Biochemist: The target is a CENP-V/GFA domain-containing protein, with this sequence: MLGDGTGGAGFDPGRDDSVSERETGVPDTPASRQLAGQCFCGGVHYTVADEFRYAMNCHCSNCRRATGSAFKPIAGIEHHKLAVTKGSECLLIVGDATGHDAHCKTCGSFLYSVVRGGEYVHIAMGSLVDAPAIRPSAHIFVGSKAPWFTITDDLPQYEKHVTA

The starting design is a 67-residue minibinder: QGLFGNLENMSPKEREFYEGAMKLYKQFEKRVEKAAKEGKLTPEKFETLFRQFEQLLIFFADQHAQQ

Co-folded model of the target and the binder:
């Protein structure tokens, strides 16, 4: 993890002439781009398709306490498009099989929530290593916004749920 | 009974969804108008605003389906 001497930070290995350029002329791969995510300690890794249906910044009091942050940025996607690839036995589950929050039990990182009876997950976007294409479209539950945080973007703000 | 009949036959849940969707659409319209008045409405900005509206509508529909 620390001090990896094999990191070629000064050159671009992805554009090496010896590497096939597959993105040209191919409309897309049938499988969408896969994003890597992980906890702070690296004990849990997951992948998720870059096919999020929505993203929001949630300011509710539960989100603030669960993360220790001013808000939780979430991105929603079908559960079957998320795969835990390392450390599934190290997940700390808060809730039950159809609705829960998933943390790393070692370092406590909040990784995702399972919602909608298990059909969807909300990725805690801060746990993504790879940046998703989607961007948050709104702030929700700003009625519980931390008084020490100022929203400076021009996104819509909702006191509770969207349109509530 | 035409229009009034349609409103009378709409369930409370269906009416709530319709009203929320219309609020999201009007919000989108206001954001486009603001960008236009500020001279910042490019095709790229319009697409950004439209995609944000789509996300909100999808999220609202999911919320609403969960009752």
């Amino acid at each position: 993890m620390l001090g990896d001497g094999t990191g070629g930070a000064g050159f671009d290995p992805g554009r090496d002439d010896s590497v096939s350029e597959r993105e040209t002329g191919v409309p897309d791969t049938p499988a969408s781009r896969q994003l890597a995510g992980q906890c702070f300690c690296g004990g849990v890794h997951y992948t998720v398709a870059d096919e999020f249906r929505y993203a929001m910044n949630c300011h509710c009091s539960n989100c603030r306490r669960a993360t220790g942050s001013a808000f939780k940025p979430i991105a929603g996607i079908e559960h079957h498009k998320l795969a835990v690839t390392k450390g599934s036995e190290c997940l700390l589950i808060v809730g039950d099989a159809t609705g829960h929050d998933a943390h790393c039990k070692t370092c406590g990182s909040f990784l995702y929530s399972v919602v909608r009876g298990g059909e969807y997950v909300h990725i805690a976007m801060g746990s993504l290593v790879d940046a998703p294409a989607i961007r948050p479209s709104a702030h929700i539950f700003v009625g519980s916004k931390a008084p020490w945080f100022t929203i400076t973007d021009d996104l819509p703000q909702y006191e509770k749920h969207v349109t509530a | 009974q035409g229009l009034f009949g349609n409103l009378e036959n709409m369930s409370p849940k269906e009416r709530e969804f319709y009203e929320g969707a219309m609020k999201l659409y009007k919000q989108f319209e206001k954001r486009v108008e603001k960008a236009a008045k500020e001279g910042k409405l490019t095709p790229e900005k319009f697409e950004t605003l439209f995609r944000q509206f789509e996300q909100l509508l999808i999220f609202f529909a999911d919320q609403h389906a969960q009752q």

Where do they meet?

Structural biologist: The binder's second and third helices lie against target strands carrying R53 to M56, and loops that include R116, I134 to I140 and D154 to T163. All the structures and binding outcomes here are computational estimates, and none has been measured.

Biochemist: The first mutant changes L to Y at position 24, in the binder's second helix. How does it fare?

Structural biologist: It underperforms the starting design in silico by a wide margin. L24 rests against the target's V162 and T163, whereas the tyrosine mutant has no reliable predicted placement. A bulky ring may fit poorly there.

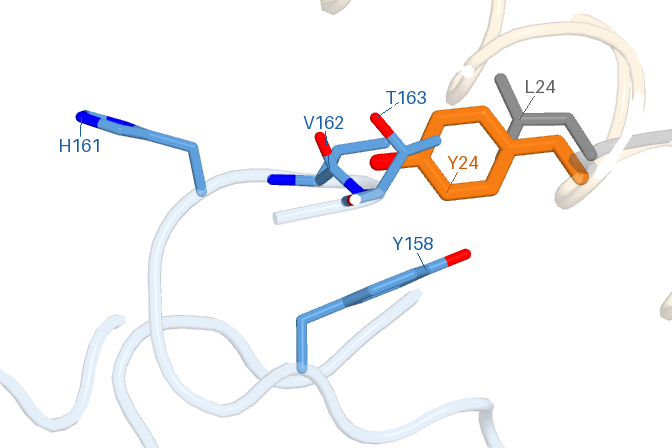
L to Y at position 24, overlaid on the earlier pose near target Y158, V162 and T163, with the old side chain gray, the new orange and target residues blue. Each close-up shows one of several predicted models, with close polar atoms joined by dashes; the text goes by what most predictions agree on, which may be fewer bonds.

Biochemist: And Q to F at position 63, in the third helix?

Structural biologist: That ties with the incumbent, still the starting design. Phenylalanine leans on the target's H161 just as glutamine does, so an aromatic ring seems to add little. The binder's L56 loses touch with target S137.

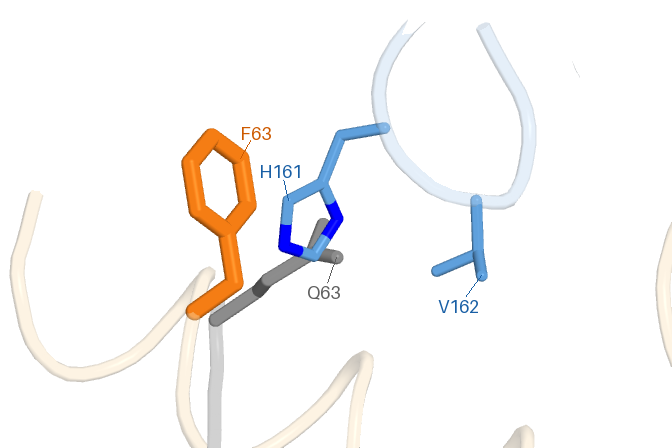
Q to F at position 63, beside target H161 and V162.

Biochemist: What about L to Y at position 24 together with Q to R at position 63?

Structural biologist: The pair badly underperforms in silico. No dependable pose emerges to compare with the old contacts at target H161, V162 and T163. The tyrosine alone does similar damage, so this says little about arginine.

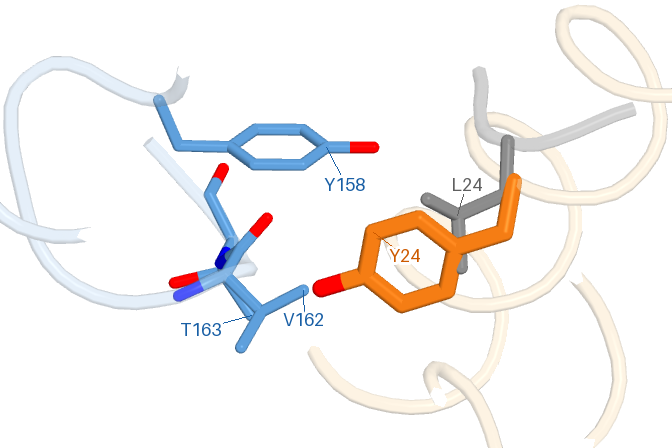
L to Y at position 24, with target Y158, V162 and T163.

Biochemist: Q to E at position 63?

Structural biologist: It comes out about level. Glutamate keeps the contact with target H161, and the binder's L56 again leaves S137. A negative charge brings no evident advantage here.

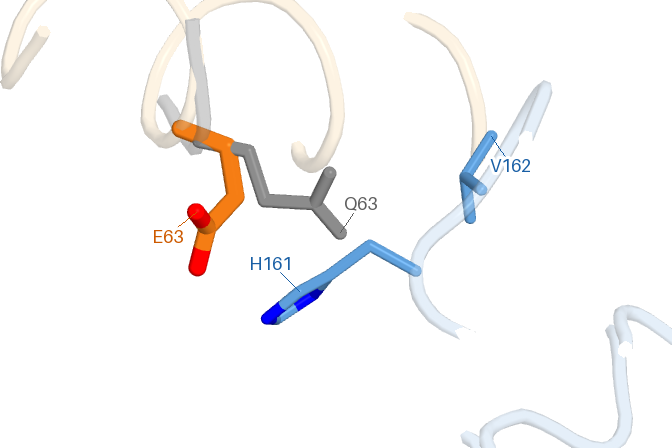
Q to E at position 63, near target H161 and V162.

Biochemist: Back in the second helix, what does K to Q at position 23 do?

Structural biologist: It underperforms severely in silico. K23 only grazes the target's T163, yet with glutamine the binder cannot be placed with confidence. So faint a contact doesn't explain the loss.

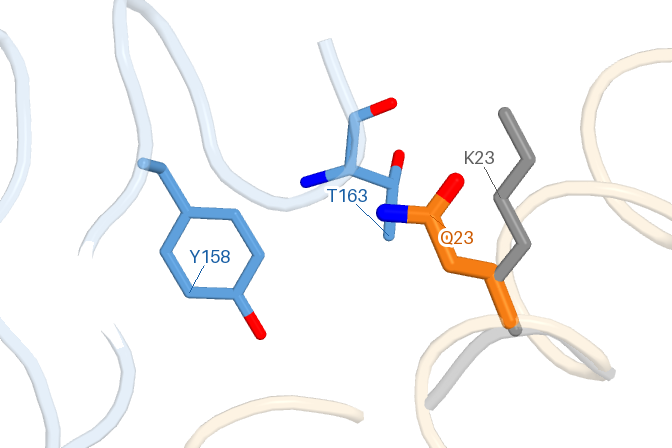
K to Q at position 23, superimposed on the earlier pose near target Y158 and T163.

Biochemist: And R to M at position 31, in that same helix?

Structural biologist: In silico, this mutant underperforms heavily. R31 forms a salt bridge with the target's D154 and lies against P156, while the mutant's pose is uncertain. Methionine offers a long side chain but no charge, so losing the ion pair may contribute.

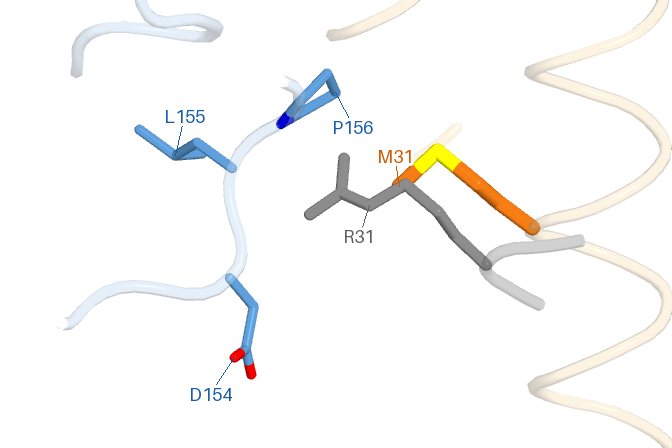
R to M at position 31, with target D154, L155 and P156.

Biochemist: How about Q to N at position 63?

Structural biologist: It outperforms the starting design in silico and becomes the incumbent. The shorter amide hardly reaches target H161. Meanwhile the binder's F60 gains contact with V162, and L56 loses S137. The new hydrophobic packing might help, though that link is only an inference.

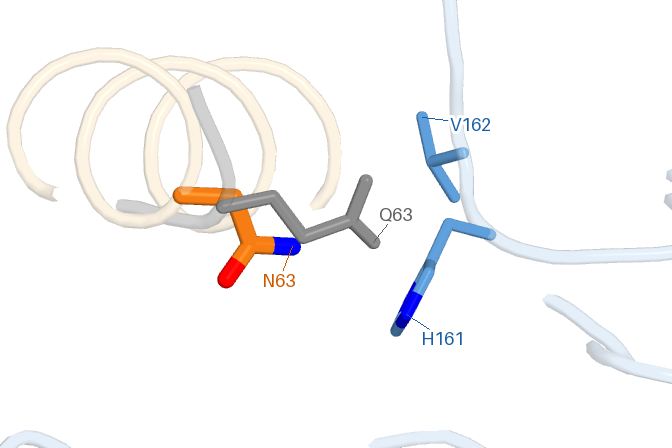
Q to N at position 63, alongside target H161 and V162.

Biochemist: With N63 in place, what about I to F at position 58, in the third helix?

Structural biologist: The result is essentially unchanged, so the substitution isn't kept. Isoleucine touches the target's R53, and the larger ring also reaches Y54 and Y120, while the binder's L56 regains S137. More contact doesn't automatically improve predicted binding.

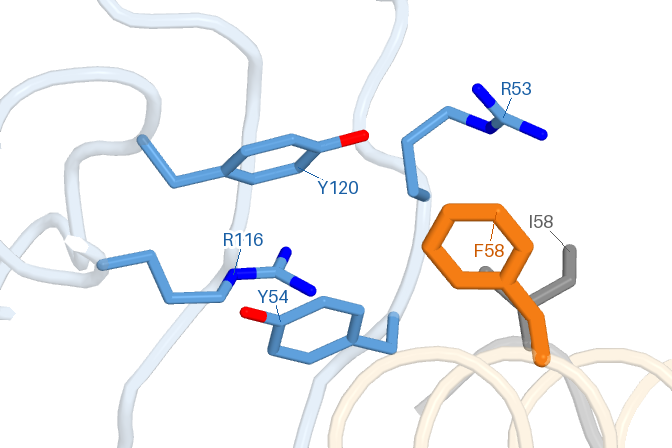
I to F at position 58, among target R53, Y54, R116 and Y120.

Biochemist: L to I at position 56, in the same helix?

Structural biologist: That underperforms the incumbent sharply in silico. L56 sits against the target's M56 and V162, and the isoleucine mutant yields no trustworthy pose. Isoleucine branches closer to the backbone, which could alter packing in this particular sequence, but the contacts don't establish a cause.

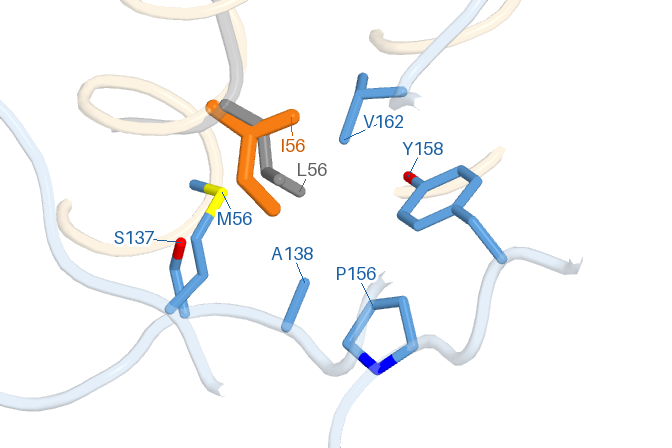
L to I at position 56, laid onto the earlier pose near target M56, S137, A138 and V162.

Biochemist: Suppose I to F at position 58 comes with D to L at position 62, one helical turn along.

Structural biologist: Together they outperform the incumbent in silico, and both carry forward. F58 adds the target's Y54 to the existing R53 contact. L62 gives up aspartate's salt bridge with target R116 but lies against both R116 and Y120. The binder's N63 now hydrogen-bonds to R116, L56 regains S137, and F60 loses V162.

Leucine plausibly suits the tyrosine ring and the hydrocarbon part of arginine. Since F58 alone is neutral, the gain points to L62, though it may need F58 beside it.

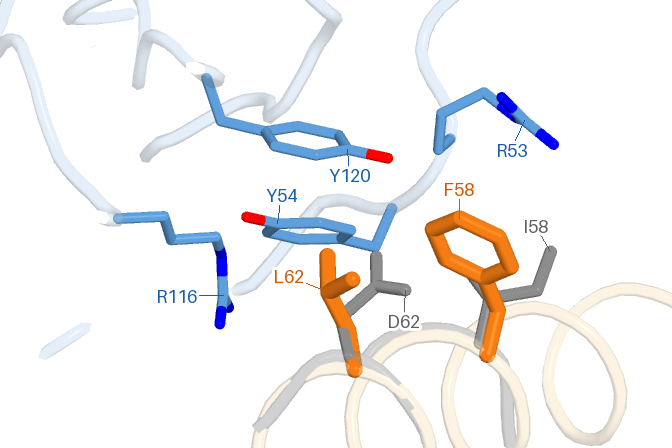
D to L at position 62 and I to F at position 58, with target R53, Y54, R116 and Y120.

Biochemist: What about L to R at position 24 plus F to M at position 60, one in each contacting helix?

Structural biologist: This mutant underperforms in silico. Where leucine meets the target's V162 and T163, R24 lies against Y158 and hydrogen-bonds to it and to the T163 backbone. M60 extends phenylalanine's T163 contact to V162 and A164. The binder's F59 also gains I140, and N63 bonds to the V162 backbone. Perhaps these additions don't repay the loss of leucine's packing or phenylalanine's ring, but the substitutions can't be judged separately.

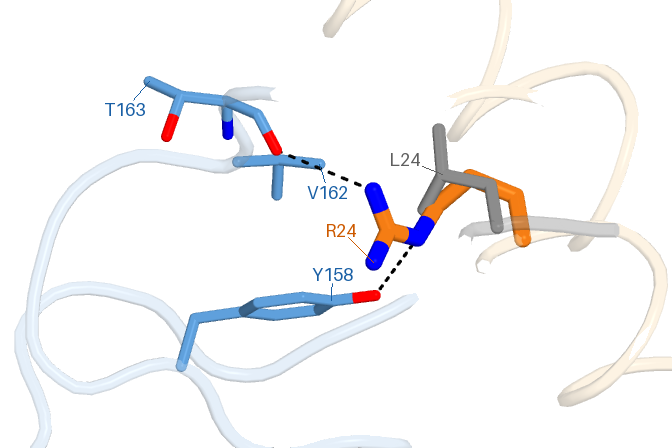
L to R at position 24, beside target Y158, V162 and T163.

Biochemist: H to F at position 64, near the binder's end?

Structural biologist: It roughly matches the incumbent. Neither side chain makes lasting contact with the target, which probably explains the indifference. The binder's L62 picks up target Y54 without evident benefit.

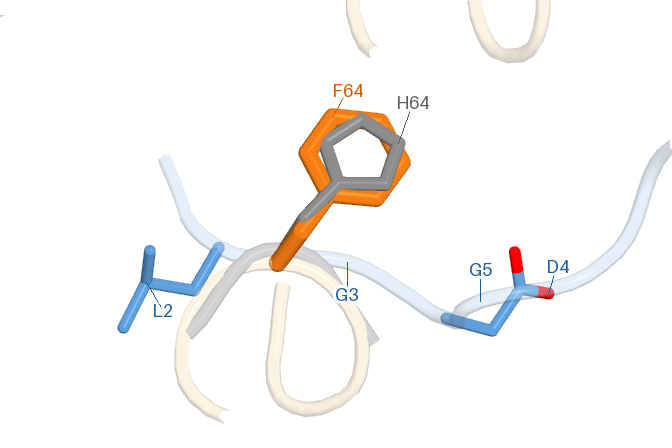
H to F at position 64, with the old binder laid onto the new pose and target L2, G3, D4 and G5 shown.

Biochemist: And L to V at position 62 with Q to Y at position 66?

Structural biologist: No real difference, so the incumbent stays. Valine keeps leucine's contacts with target R116 and Y120. Q66 touches and hydrogen-bonds to R116, whereas tyrosine lies against R116, E119 and Y120 and bonds to E119 instead. A smaller hydrophobic residue seems acceptable at 62, at least in this pairing.

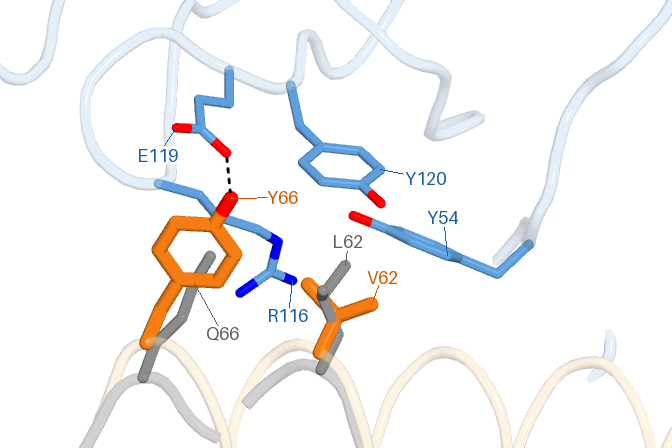
Q to Y at position 66 and L to V at position 62, near target Y54, R116, E119 and Y120.

Biochemist: Earlier in the third helix, Q to S at position 52?

Structural biologist: The two designs are about even. Glutamine rests on the target's S137, which serine scarcely reaches. Elsewhere, binder L56 gains target M56, F59 gains I140, and N63 hydrogen-bonds to H161. Either the glutamine contact matters little or these shifts offset its loss.

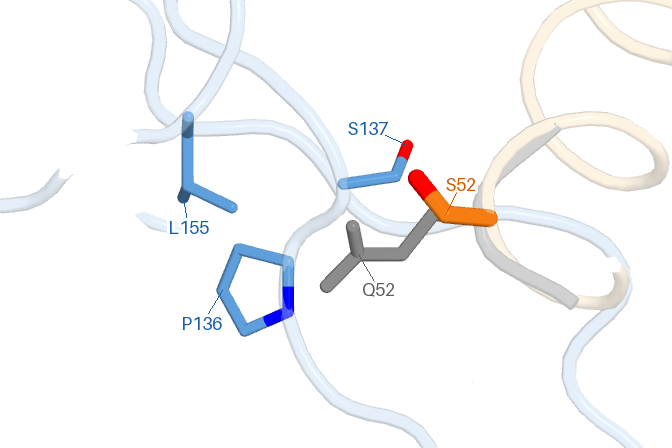
Q to S at position 52, with target P136, S137 and L155.

Biochemist: What of K to R at position 45 and F to I at position 59, both in that helix?

Structural biologist: They leave the mutant on a par with the incumbent, and neither is retained. Arginine preserves lysine's salt bridge to target D154, and isoleucine covers Y54, M56 and V162 as phenylalanine does. Keeping the charge at one position and the hydrophobicity at the other appears sufficient.

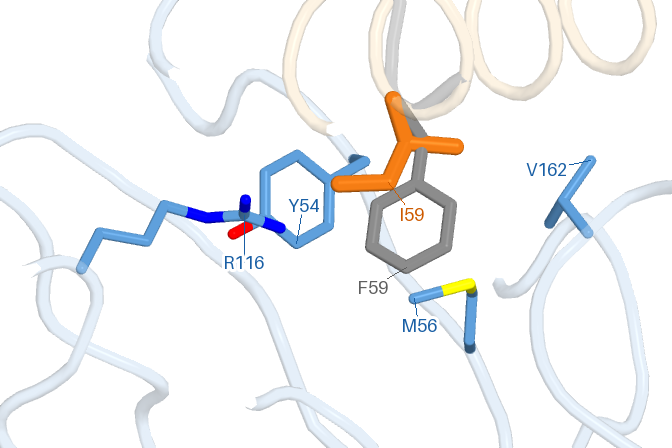
F to I at position 59, with the old binder overlaid on the new pose near target Y54, M56, R116 and V162.

Biochemist: How does L to I at position 56 fare alongside Q to E at position 66?

Structural biologist: The combination outperforms the incumbent in silico and replaces it. Leucine's steady contact here is the target's S137, while I56 reaches A138 and V162 too. E66 turns glutamine's hydrogen bond with R116 into a salt bridge, pairing opposite charges. The binder's F59 gains I140, and F60 regains V162.

Isoleucine does very poorly in the earlier sequence, which lacks F58, L62 and E66, so its effect seems to depend on context. Neither substitution can take sole credit.

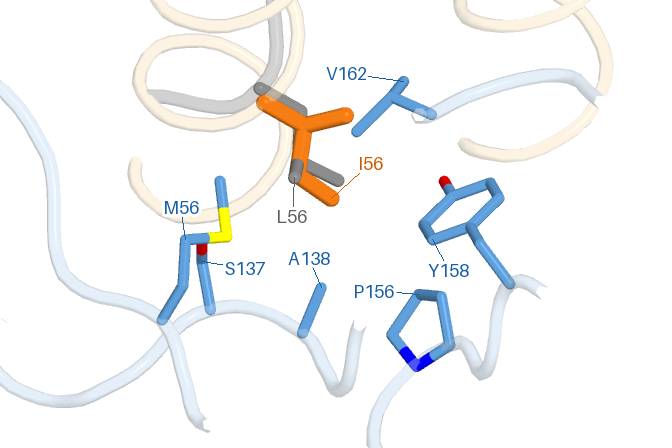
L to I at position 56, among target M56, S137, A138 and V162.

Biochemist: And N to Q at position 63, restoring the original residue?

Structural biologist: It performs much like the incumbent, so N63 stays. Asparagine hydrogen-bonds to target R116, while glutamine touches H161 and bonds to the V162 backbone. Asparagine's earlier advantage isn't apparent here, perhaps because each amide now finds a partner.

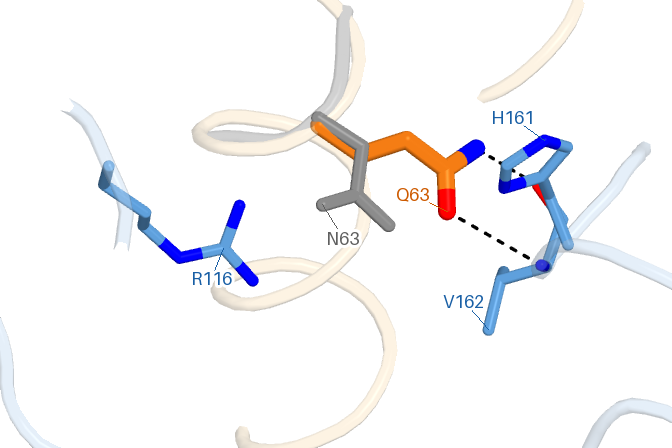
N to Q at position 63, with target R116, H161 and V162.

Biochemist: Which design is best overall?

Structural biologist: The one carrying I56, F58, L62, N63 and E66. It far outperforms the starting design in silico, with a confidently predicted interface: QGLFGNLENMSPKEREFYEGAMKLYKQFEKRVEKAAKEGKLTPEKFETLFRQFEQILFFFALNHAEQ

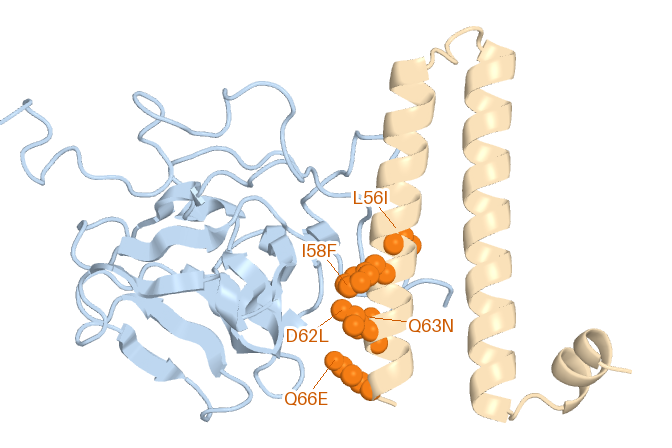
The final complex, with the target pale blue, the binder pale orange and side chains that differ from the start as orange spheres.

Biochemist: So what does this target want from a binder?

Structural biologist: The predictions favor a largely hydrophobic face on the third helix. Binder F59 covers target Y54, M56, I140 and V162, with isoleucine apparently tolerated. I56 meets S137, A138 and V162, and F60 meets V162 and T163. An aromatic F58 and an aliphatic L62 together cover the area around R53, Y54, R116 and Y120.

Polar side chains complete the interface. Binder Q55 hydrogen-bonds to target S137 and the backbones of A55 and R135, and Q27 to Y158, though neither is varied. An amide at 63 and an acid at 66 suit target R116. Positions 52 and 64 look more permissive.

The predictions also favor leaving the second helix alone. Keep leucine at 24, against target Y158 and V162, avoiding tyrosine and being wary of arginine, at least alongside M60. Avoid glutamine at 23 and methionine at 31, even though K23's role is unexplained and R31 retains only its P156 contact in the final model. Judge even a conservative substitution, such as isoleucine at 56, together with its neighbors.